Student: The target is a 4'-phosphopantetheinyl transferase domain-containing protein from Chryseobacterium: MEVWAGYSFLHQTDEQQLEKQFARLPAHITEPVYRYKIPVDRTGRMISRMLLETLIKKYFPYQGFSWDDYRKEASSKPYFEGSDIRFSSAHHEEMSIVCITAGKTCGIDSEVLKPIDPYLYSDFLHAEEKGFITGRKDPVQSFYDIWTRKEAVLKASGLGIRCELNSIDAHADTVTVNNHSYYTKPVFLPGKMVTHIAAPEIIDQLYLEEIRF

The starting design is a 92-residue minibinder: HFIDEYFDRPISDDEAELRADFAEILAEYVYRKLFLGDADEAESRRKAREIARDFMSKSSLVLVFALAKQYRAGSADLIEYTLSRLLDGYLD

Modelled complex:
Amino acid sequence: MEVWAGYSFLHQTDEQQLEKQFARLPAHITEPVYRYKIPVDRTGRMISRMLLETLIKKYFPYQGFSWDDYRKEASSKPYFEGSDIRFSSAHHEEMSIVCITAGKTCGIDSEVLKPIDPYLYSDFLHAEEKGFITGRKDPVQSFYDIWTRKEAVLKASGLGIRCELNSIDAHADTVTVNNHSYYTKPVFLPGKMVTHIAAPEIIDQLYLEEIRF
Amino acid sequence: HFIDEYFDRPISDDEAELRADFAEILAEYVYRKLFLGDADEAESRRKAREIARDFMSKSSLVLVFALAKQYRAGSADLIEYTLSRLLDGYLD
């Protein structure tokens, strides 16, 4: 299947220009984002909404895109009602990224690579994942590879906080959740970060681009 | 870390009571994340408690006990990471 992804670095974003563009979106899109009091939370989400709009308008220009179709229920994955477009987003202090697909779910996760102790996360890890991490030359890199695969699959599945995180084995690129297979792919980006996408079919093509606002 | 103010508070060993204990802690985090500085503080804190209680009622057993383990260890960075990642998925 094909995946389109767009990313923006926070440090390369003209915040005044971003805010001007973002403020033109409907109030039901902008007001929830304006509630975030921490700048990374707010700016990261402004960028995600602008990336989503930019990607949809570029790659699906005749699909009748409207923010009026955007739906978000608590604990549920957001979607466009009546649309075949599927999307997922991630952000952190360095970057925002959005992926879009046609007709099939997707998930994306990105983490800044930090010198953590993976043992402190052992309650969230499957036994196979723990064994894989401890057997590696670089356990921290292996932890972030596994963690971003696991989170990307969870986003693609829409299971969220109800899922027992340690029941998911993401030590390899193919991950099974509730008898459904998800295929993961690394996304190679500039900087010290780890990023994975997940989908219910093999990802044959990833169209990755930097977008600046 | 906001959680540093809470580590002296005891928490239960029982699942249902743990969900209530963490709903109170999470309500302060949600208030600071989404409502801090709004004109009507009482209303804002009520909304934050509602979000936190719903989150904790829907959370998996593994998540609840992992939070309890992190809390007893005094691991503010881990708790904030856990809450930030999972709450963002719930809110977004």
């Amino acid at each position: 299947m094909e995946v389109w992804a767009g990313y923006s670095f926070l440090h390369q974003t003209d915040e005044q220009q971003l805010e001007k563009q973002f403020a033109r979106l409907p109030a039901h899109i902008t007001e929830p984002v304006y509630r975030y009091k921490i700048p990374v939370d707010r700016t990261g989400r402004m960028i995600s909404r602008m990336l989503l709009e930019t990607l949809i308008k570029k790659y699906f220009p005749y699909q009748g895109f409207s923010w009026d179709d955007y739906r978000k229920e608590a604990s549920s994955k957001p979607y466009f009602e009546g649309s075949d477009i599927r999307f997922s987003s991630a952000h952190h202090e360095e970057m925002s990224i959005v992926c879009i697909t046609a007709g099939k779910t997707c998930g994306i996760d990105s983490e800044v690579l930090k010198p953590i102790d993976p043992y402190l996360y052992s309650d969230f890890l499957h036994a196979e994942e723990k064994g894989f991490i401890t057997g590696r030359k670089d356990p921290v890199q292996s932890f972030y590879d596994i963690w971003t695969r696991k989170e990307a699959v969870l986003k693609a599945s829409g299971l969220g906080i109800r899922c027992e995180l340690n029941s998911i084995d993401a030590h390899a690129d193919t991950v099974t959740v509730n008898n459904h297979s998800y295929y993961t792919k690394p996304v190679f980006l500039p900087g010290k970060m780890v990023t994975h996408i997940a989908a219910p079919e093999i990802i044959d093509q990833l169209y990755l681009e930097e977008i600046r606002f | 870390h906001f959680i540093d103010e809470y580590f002296d508070r005891p928490i239960s060993d029982d699942e249902a009571e743990l969900r209530a204990d963490f709903a109170e802690i999470l309500a302060e985090y949600v208030y600071r994340k989404l409502f801090l500085g709004d004109a009507d503080e009482a209303e804002s804190r009520r909304k934050a408690r509602e979000i936190a209680r719903d989150f904790m009622s829907k959370s998996s057993l593994v998540l609840v006990f992992a939070l309890a383990k992190q809390y007893r260890a005094g691991s503010a960075d881990l708790i904030e990471y856990t809450l930030s990642r999972l709450l963002d998925g719930y809110l977004d």

Where do they meet?

Tutor: Binder helices 4 and 5 cover a hydrophobic patch formed by the target's L120, Y121 and F124, with helix 5 also reaching its acidic D109 and E111. Binder F55, S60 and L86 gather around target I161. Helix 2 and the following loop meet the target's R35 to D41 stretch, while the binder's tail lies by target S75 and R45. All structures and binding effects here are predicted rather than measured.

Student: Each trial edits the running best, initially the starting design. What does Y90→F do?

Tutor: It ranks about the same, so the start stays. In the binder's tail, Y90 rests against target A74 and S75, with backbone hydrogen bonds to K72 and S75. Phenylalanine loses those bonds but lies against target S75 and I161, which suggests the hydroxyl is dispensable.

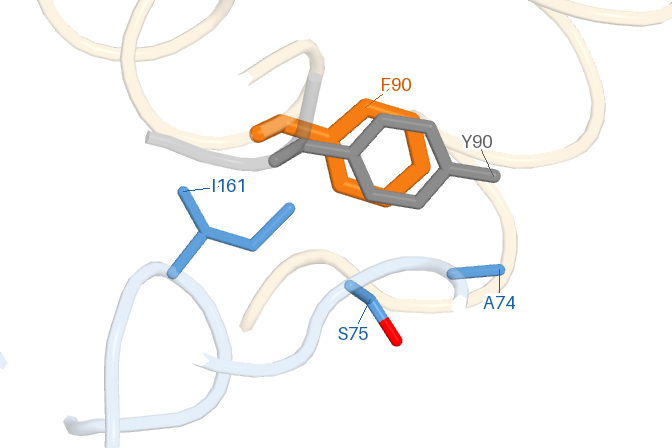
Y90→F beside target A74, S75 and I161, with the old side chain gray, the new one orange and target residues blue. Throughout, dashed lines are the polar contacts of just the one model drawn; the text goes by what most predictions agree on, which may be fewer bonds.

Student: And Y90→S?

Tutor: That design is far less likely to bind, by the model, and is dropped. It has no reliable pose from which to read contacts. Since phenylalanine is tolerated, the likely problem is losing the large ring that lies against the target's S75 loop.

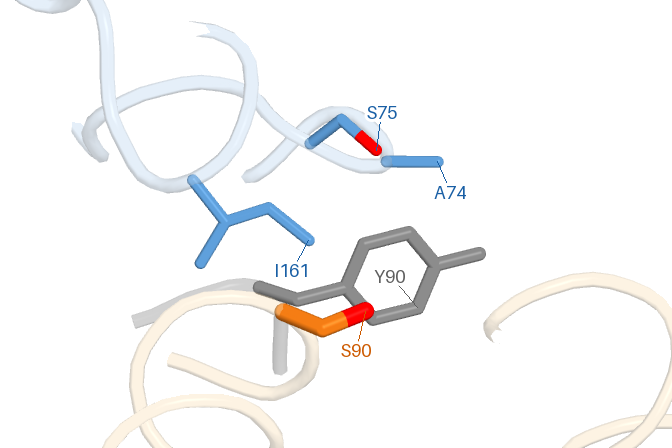
Y90→S with target A74, S75 and I161.

Student: What about K33→H with L34→R?

Tutor: The pair ranks far lower and is discarded. In helix 2, K33 forms a salt bridge with target D41, and L34 nestles against target R35 and Y36. The variant cannot be placed with confidence. A mostly neutral histidine could forfeit the bridge, and arginine could repel R35, but neither effect is isolated.

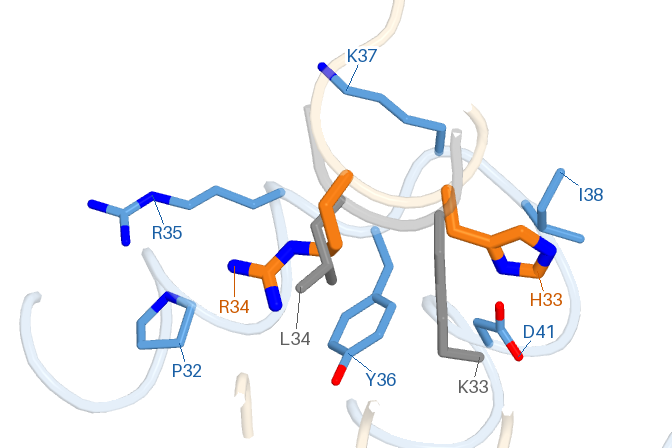
K33→H and L34→R with target P32, R35, Y36, K37, I38 and D41.

Student: How does S59→A fare?

Tutor: The modelled interaction gets stronger, making this the running best. Either residue, in the loop before helix 4, only grazes target I161, so direct contacts don't explain the gain. Elsewhere, binder K58 now meets I161 and binder L91 meets target Y36, perhaps reflecting a small change in seating.

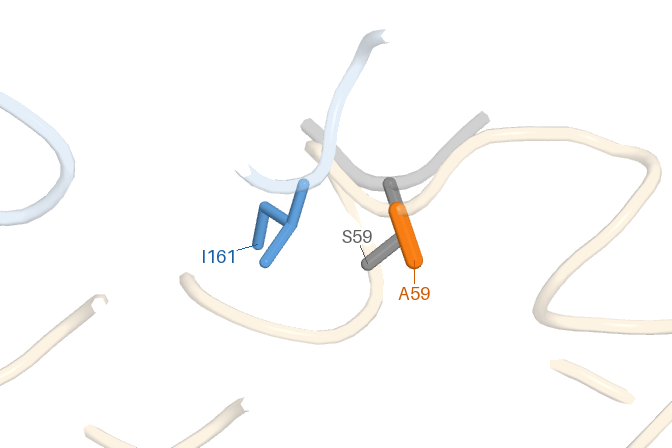
S59→A next to target I161.

Student: With A59 in place, what comes of K33→Y and S60→N?

Tutor: They rank lower, and neither is kept. Y33 hydrogen-bonds to target D41 but cannot supply lysine's salt bridge. N60 retains the backbone pairing with target I161, while its other hydrogen bond moves from the C163 backbone to that of R162. Binder L61 and V62 also lose backbone bonds to target E164. Either edit could be responsible.

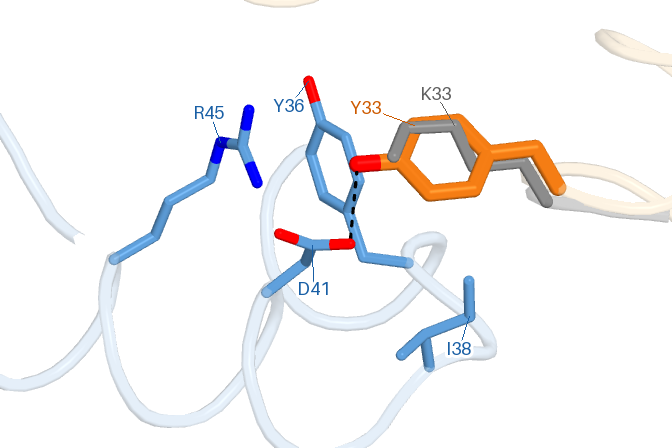
K33→Y among target Y36, I38, D41 and R45.

Student: What happens with L61→H?

Tutor: Binding becomes less likely, by the model, so leucine stays. Both residues bond to target E164 through the backbone, which leaves the drop unexplained locally. Histidine may suit the beginning of helix 4 less well, as neighbouring S60 loses its hydrogen bond to target C163.

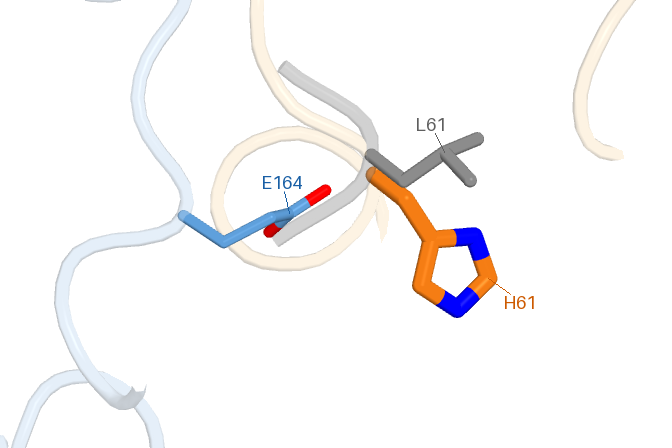
L61→H near target E164.

Student: How about L63→Y together with K69→R?

Tutor: This design ranks higher and becomes the running best. In helix 4, L63 touches target F124, whereas the larger tyrosine spans F124 and I161. R69 preserves the salt bridge to target D123 and also lies against that residue. Fuller coverage of the surface plausibly helps, though the credit belongs to the pair.

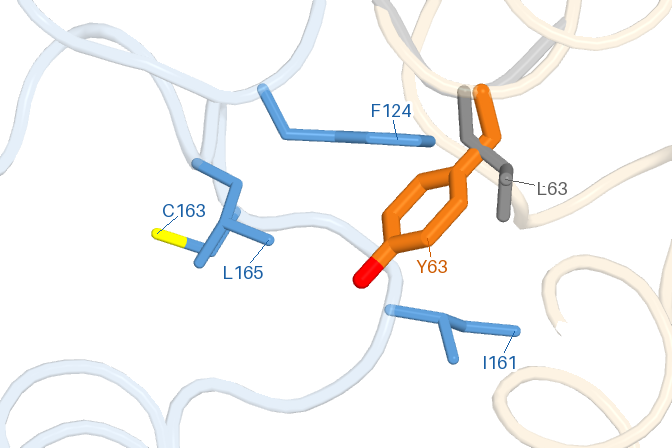
L63→Y with target F124, I161, C163 and L165.

Student: What is the effect of K58→E?

Tutor: The modelled interaction is essentially unchanged, and K58 remains. In helix 3, lysine sits close to the positive target R162. Glutamate turns that into a salt bridge and adds a hydrogen bond to target S75. Such pairings compete with water, which may be why they bring no clear benefit.

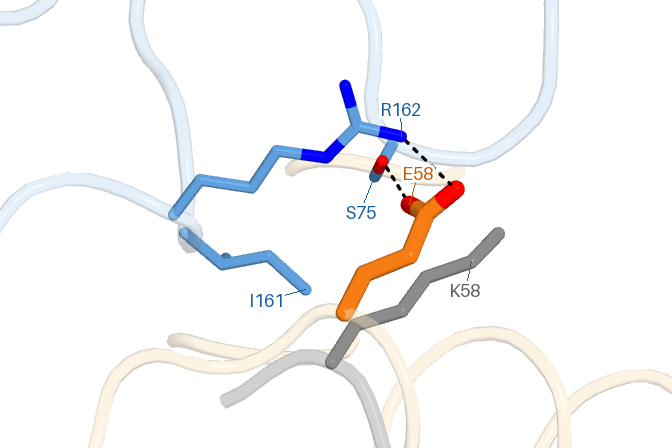
K58→E beside target S75, I161 and R162.

Student: And S60→W with Y81→V?

Tutor: The modelled interaction gets much weaker, so both are dropped. Tryptophan lies against target R162 and C163 but loses serine's backbone pairing with I161. In helix 5, Y81 hydrogen-bonds to target E111 and W147 and leans on Y121, while valine hardly reaches Y121 and has no hydroxyl. Crowding the loop and removing the tyrosine could both be costly.

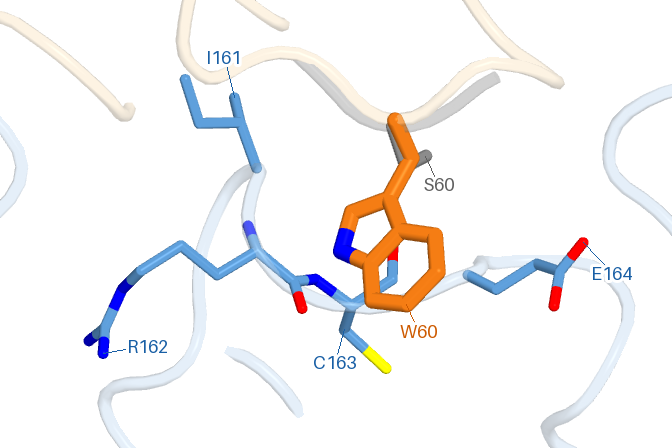
S60→W with target I161, R162, C163 and E164.

Student: Where does K58→W plus R85→N land?

Tutor: It ranks lower and is set aside. W58 keeps lysine's contacts with target I161 and R162 and adds S75. In helix 5, R85 lies against target W147 and forms a salt bridge with E151, whereas the short, neutral asparagine finds no lasting contact. I suspect the charge lost from that acidic region, but no trial tests it alone.

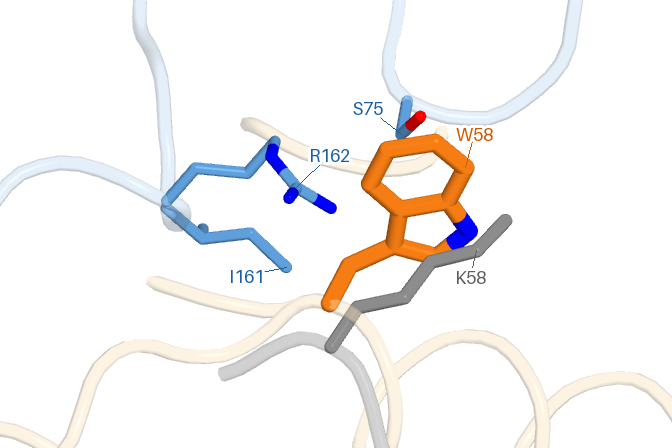
K58→W near target S75, I161 and R162.

Student: What do L36→A and A59→S do together?

Tutor: The ranking holds about level, so the running best keeps L36 and A59. In the loop after helix 2, L36 only brushes target K37, while alanine makes a backbone hydrogen bond to it. Position 59 stays marginal to target I161. Alanine's earlier advantage at 59 may depend on context, or L36→A may offset its removal.

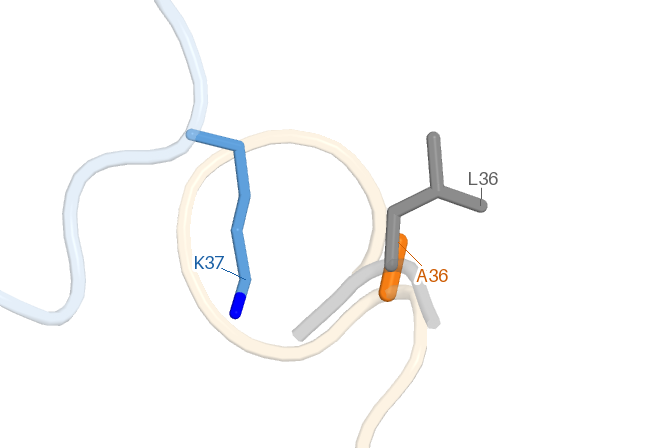
L36→A beside target K37.

Student: What about K33→H with A66→K?

Tutor: By the model, this variant is much less likely to bind, and it is not kept. No dependable pose emerges. In the running best, K33 pairs with target D41, and A66 in helix 4 fits against target D123 and F124, where lysine may lack room. Both trials containing H33 fall sharply, which casts suspicion on it, but each includes another edit.

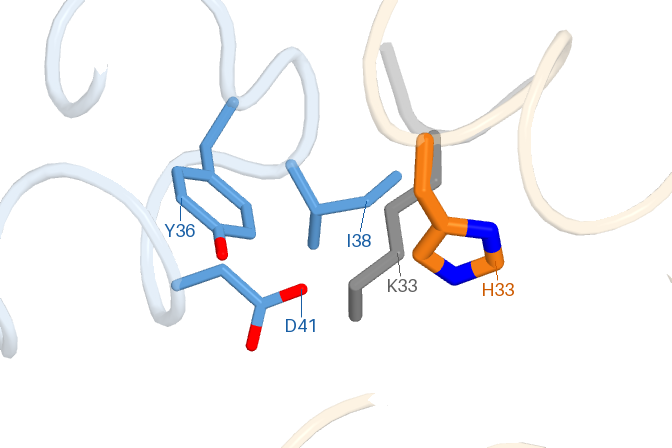
K33→H with target Y36, I38 and D41.

Student: How do D88→P and G89→R fare?

Tutor: Binding is about as likely as before, by the model, and neither is carried forward. Proline at the end of helix 5 gives up aspartate's salt bridge to target R45. R89 replaces glycine's backbone bond to target K72 with a salt bridge to E151 and contact with I161. The gains and losses may cancel.

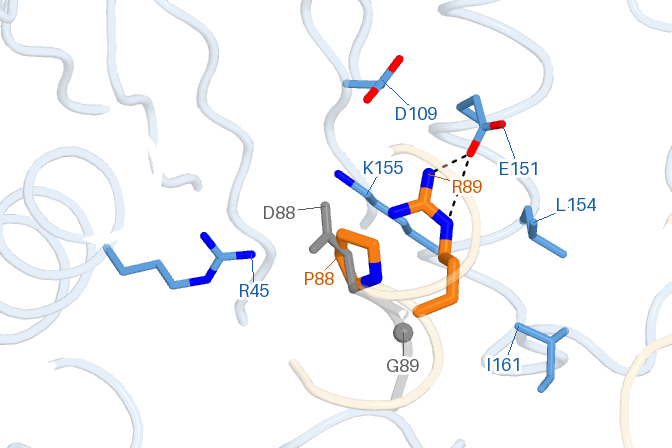
G89→R and D88→P with target R45, D109, E151, L154, K155 and I161.

Student: And F65→R with L78→A?

Tutor: The modelled interaction gets far stronger, and both join the running best. In helix 4, F65 scarcely meets target D123, whereas arginine settles against it, bringing positive charge near an acid. In helix 5, alanine maintains leucine's contacts with target L120 and Y121 using less bulk. Binder R69 also gains contact with target Y119 and L120. The helices may seat better, though each edit's share is unknown.

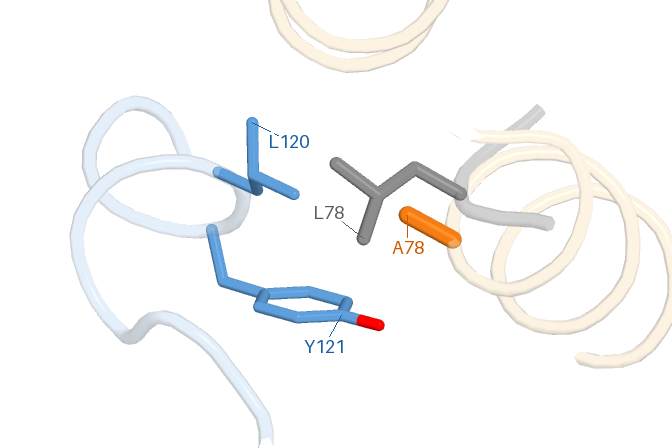
L78→A against target L120 and Y121.

Student: From there, what do K58→E and G89→W give?

Tutor: They leave the rank much as it is and are not adopted. E58 again hydrogen-bonds to target S75. W89 preserves glycine's backbone bonds and spreads over target residues including S76, K77, L154 and I161. The contacts don't explain why so much added packing earns nothing.

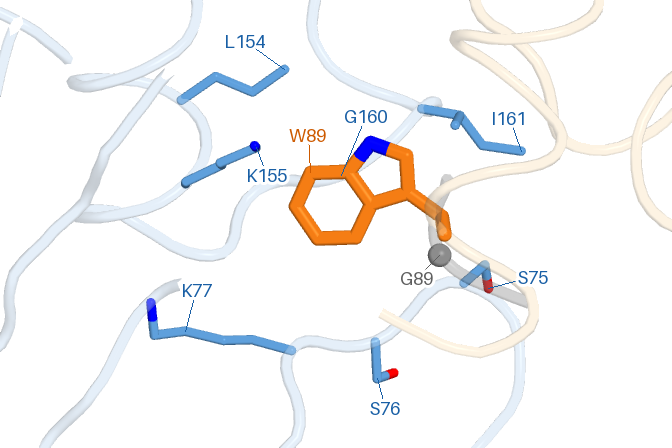
G89→W among target S75, S76, K77, L154, K155, G160 and I161.

Student: What follows from F55→W and Y63→W?

Tutor: The modelled interaction stays comparable, so the running best stands. In helix 3, W55 keeps phenylalanine's contact with target I161 but loses S75. W63 still covers target F124, reaches L165, and trades packing against I161 for a hydrogen bond to its backbone. Larger rings seem tolerated here, at least together.

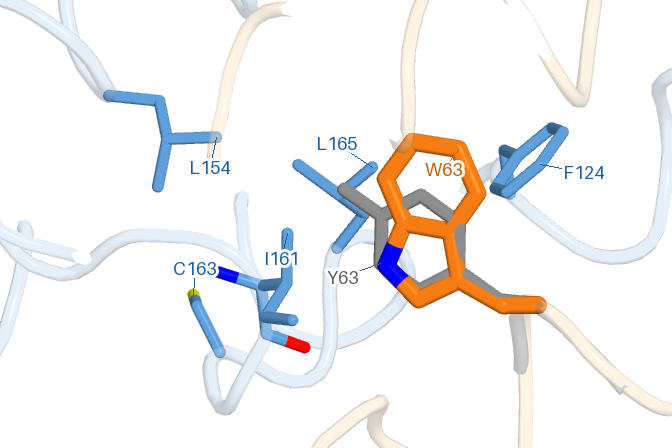
Y63→W with target F124, L154, I161, C163 and L165.

Student: What does V62→Y do?

Tutor: It ranks far lower, and valine stays. Early in helix 4, V62 fits against target F124 and N166. Tyrosine leaves both for E164, while binder K58 loses contact with target I161 and R162. The ring is probably too large for this spot and disturbs the neighbouring interface.

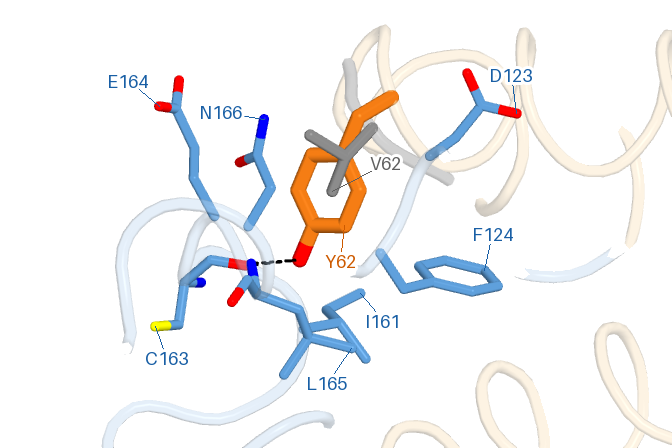
V62→Y with target D123, F124, I161, C163, E164, L165 and N166.

Student: Which design is best overall?

Tutor: The one carrying S59→A, L63→Y, F65→R, K69→R and L78→A, which ranks far higher than the start: HFIDEYFDRPISDDEAELRADFAEILAEYVYRKLFLGDADEAESRRKAREIARDFMSKASLVYVRALARQYRAGSADAIEYTLSRLLDGYLD

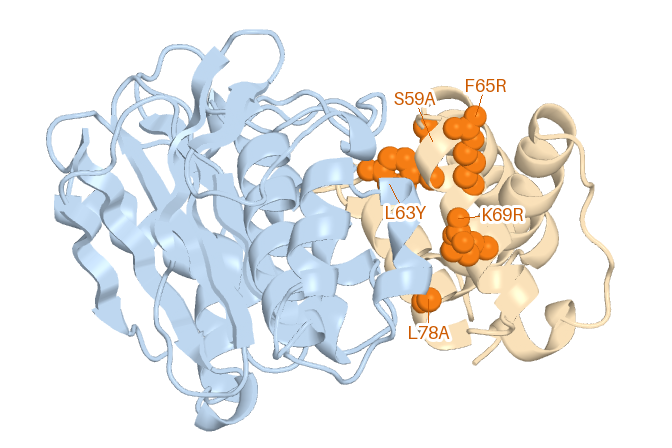
The final complex, with the target pale blue, the binder pale orange and side chains that differ from the start as orange spheres.

Student: So what does this target want from a binder?

Tutor: The predictions favor closely matched sizes over its hydrophobic patch: compact binder residues at 62 and 66 against target F124, an aromatic at 63 reaching toward I161, and alanine at 78 against L120 and Y121. They also favor arginines at binder 65 and 69 near target D123, with Y81 and R85 facing the acidic region around target D109, E111 and E151. Around that core, the preferred design keeps small residues at 59 and 60, lysine at 33 for target D41, leucine at 34 and an aromatic ring at 90.

The clearest things to avoid are tyrosine at binder 62, serine at 90 and, less severely, histidine at 61. Most other preferences rest on paired edits and are less certain. Extra salt bridges or bulk at binder 58 and 89 bring no predicted gain in the combinations tried, so a new contact need not mean a better design.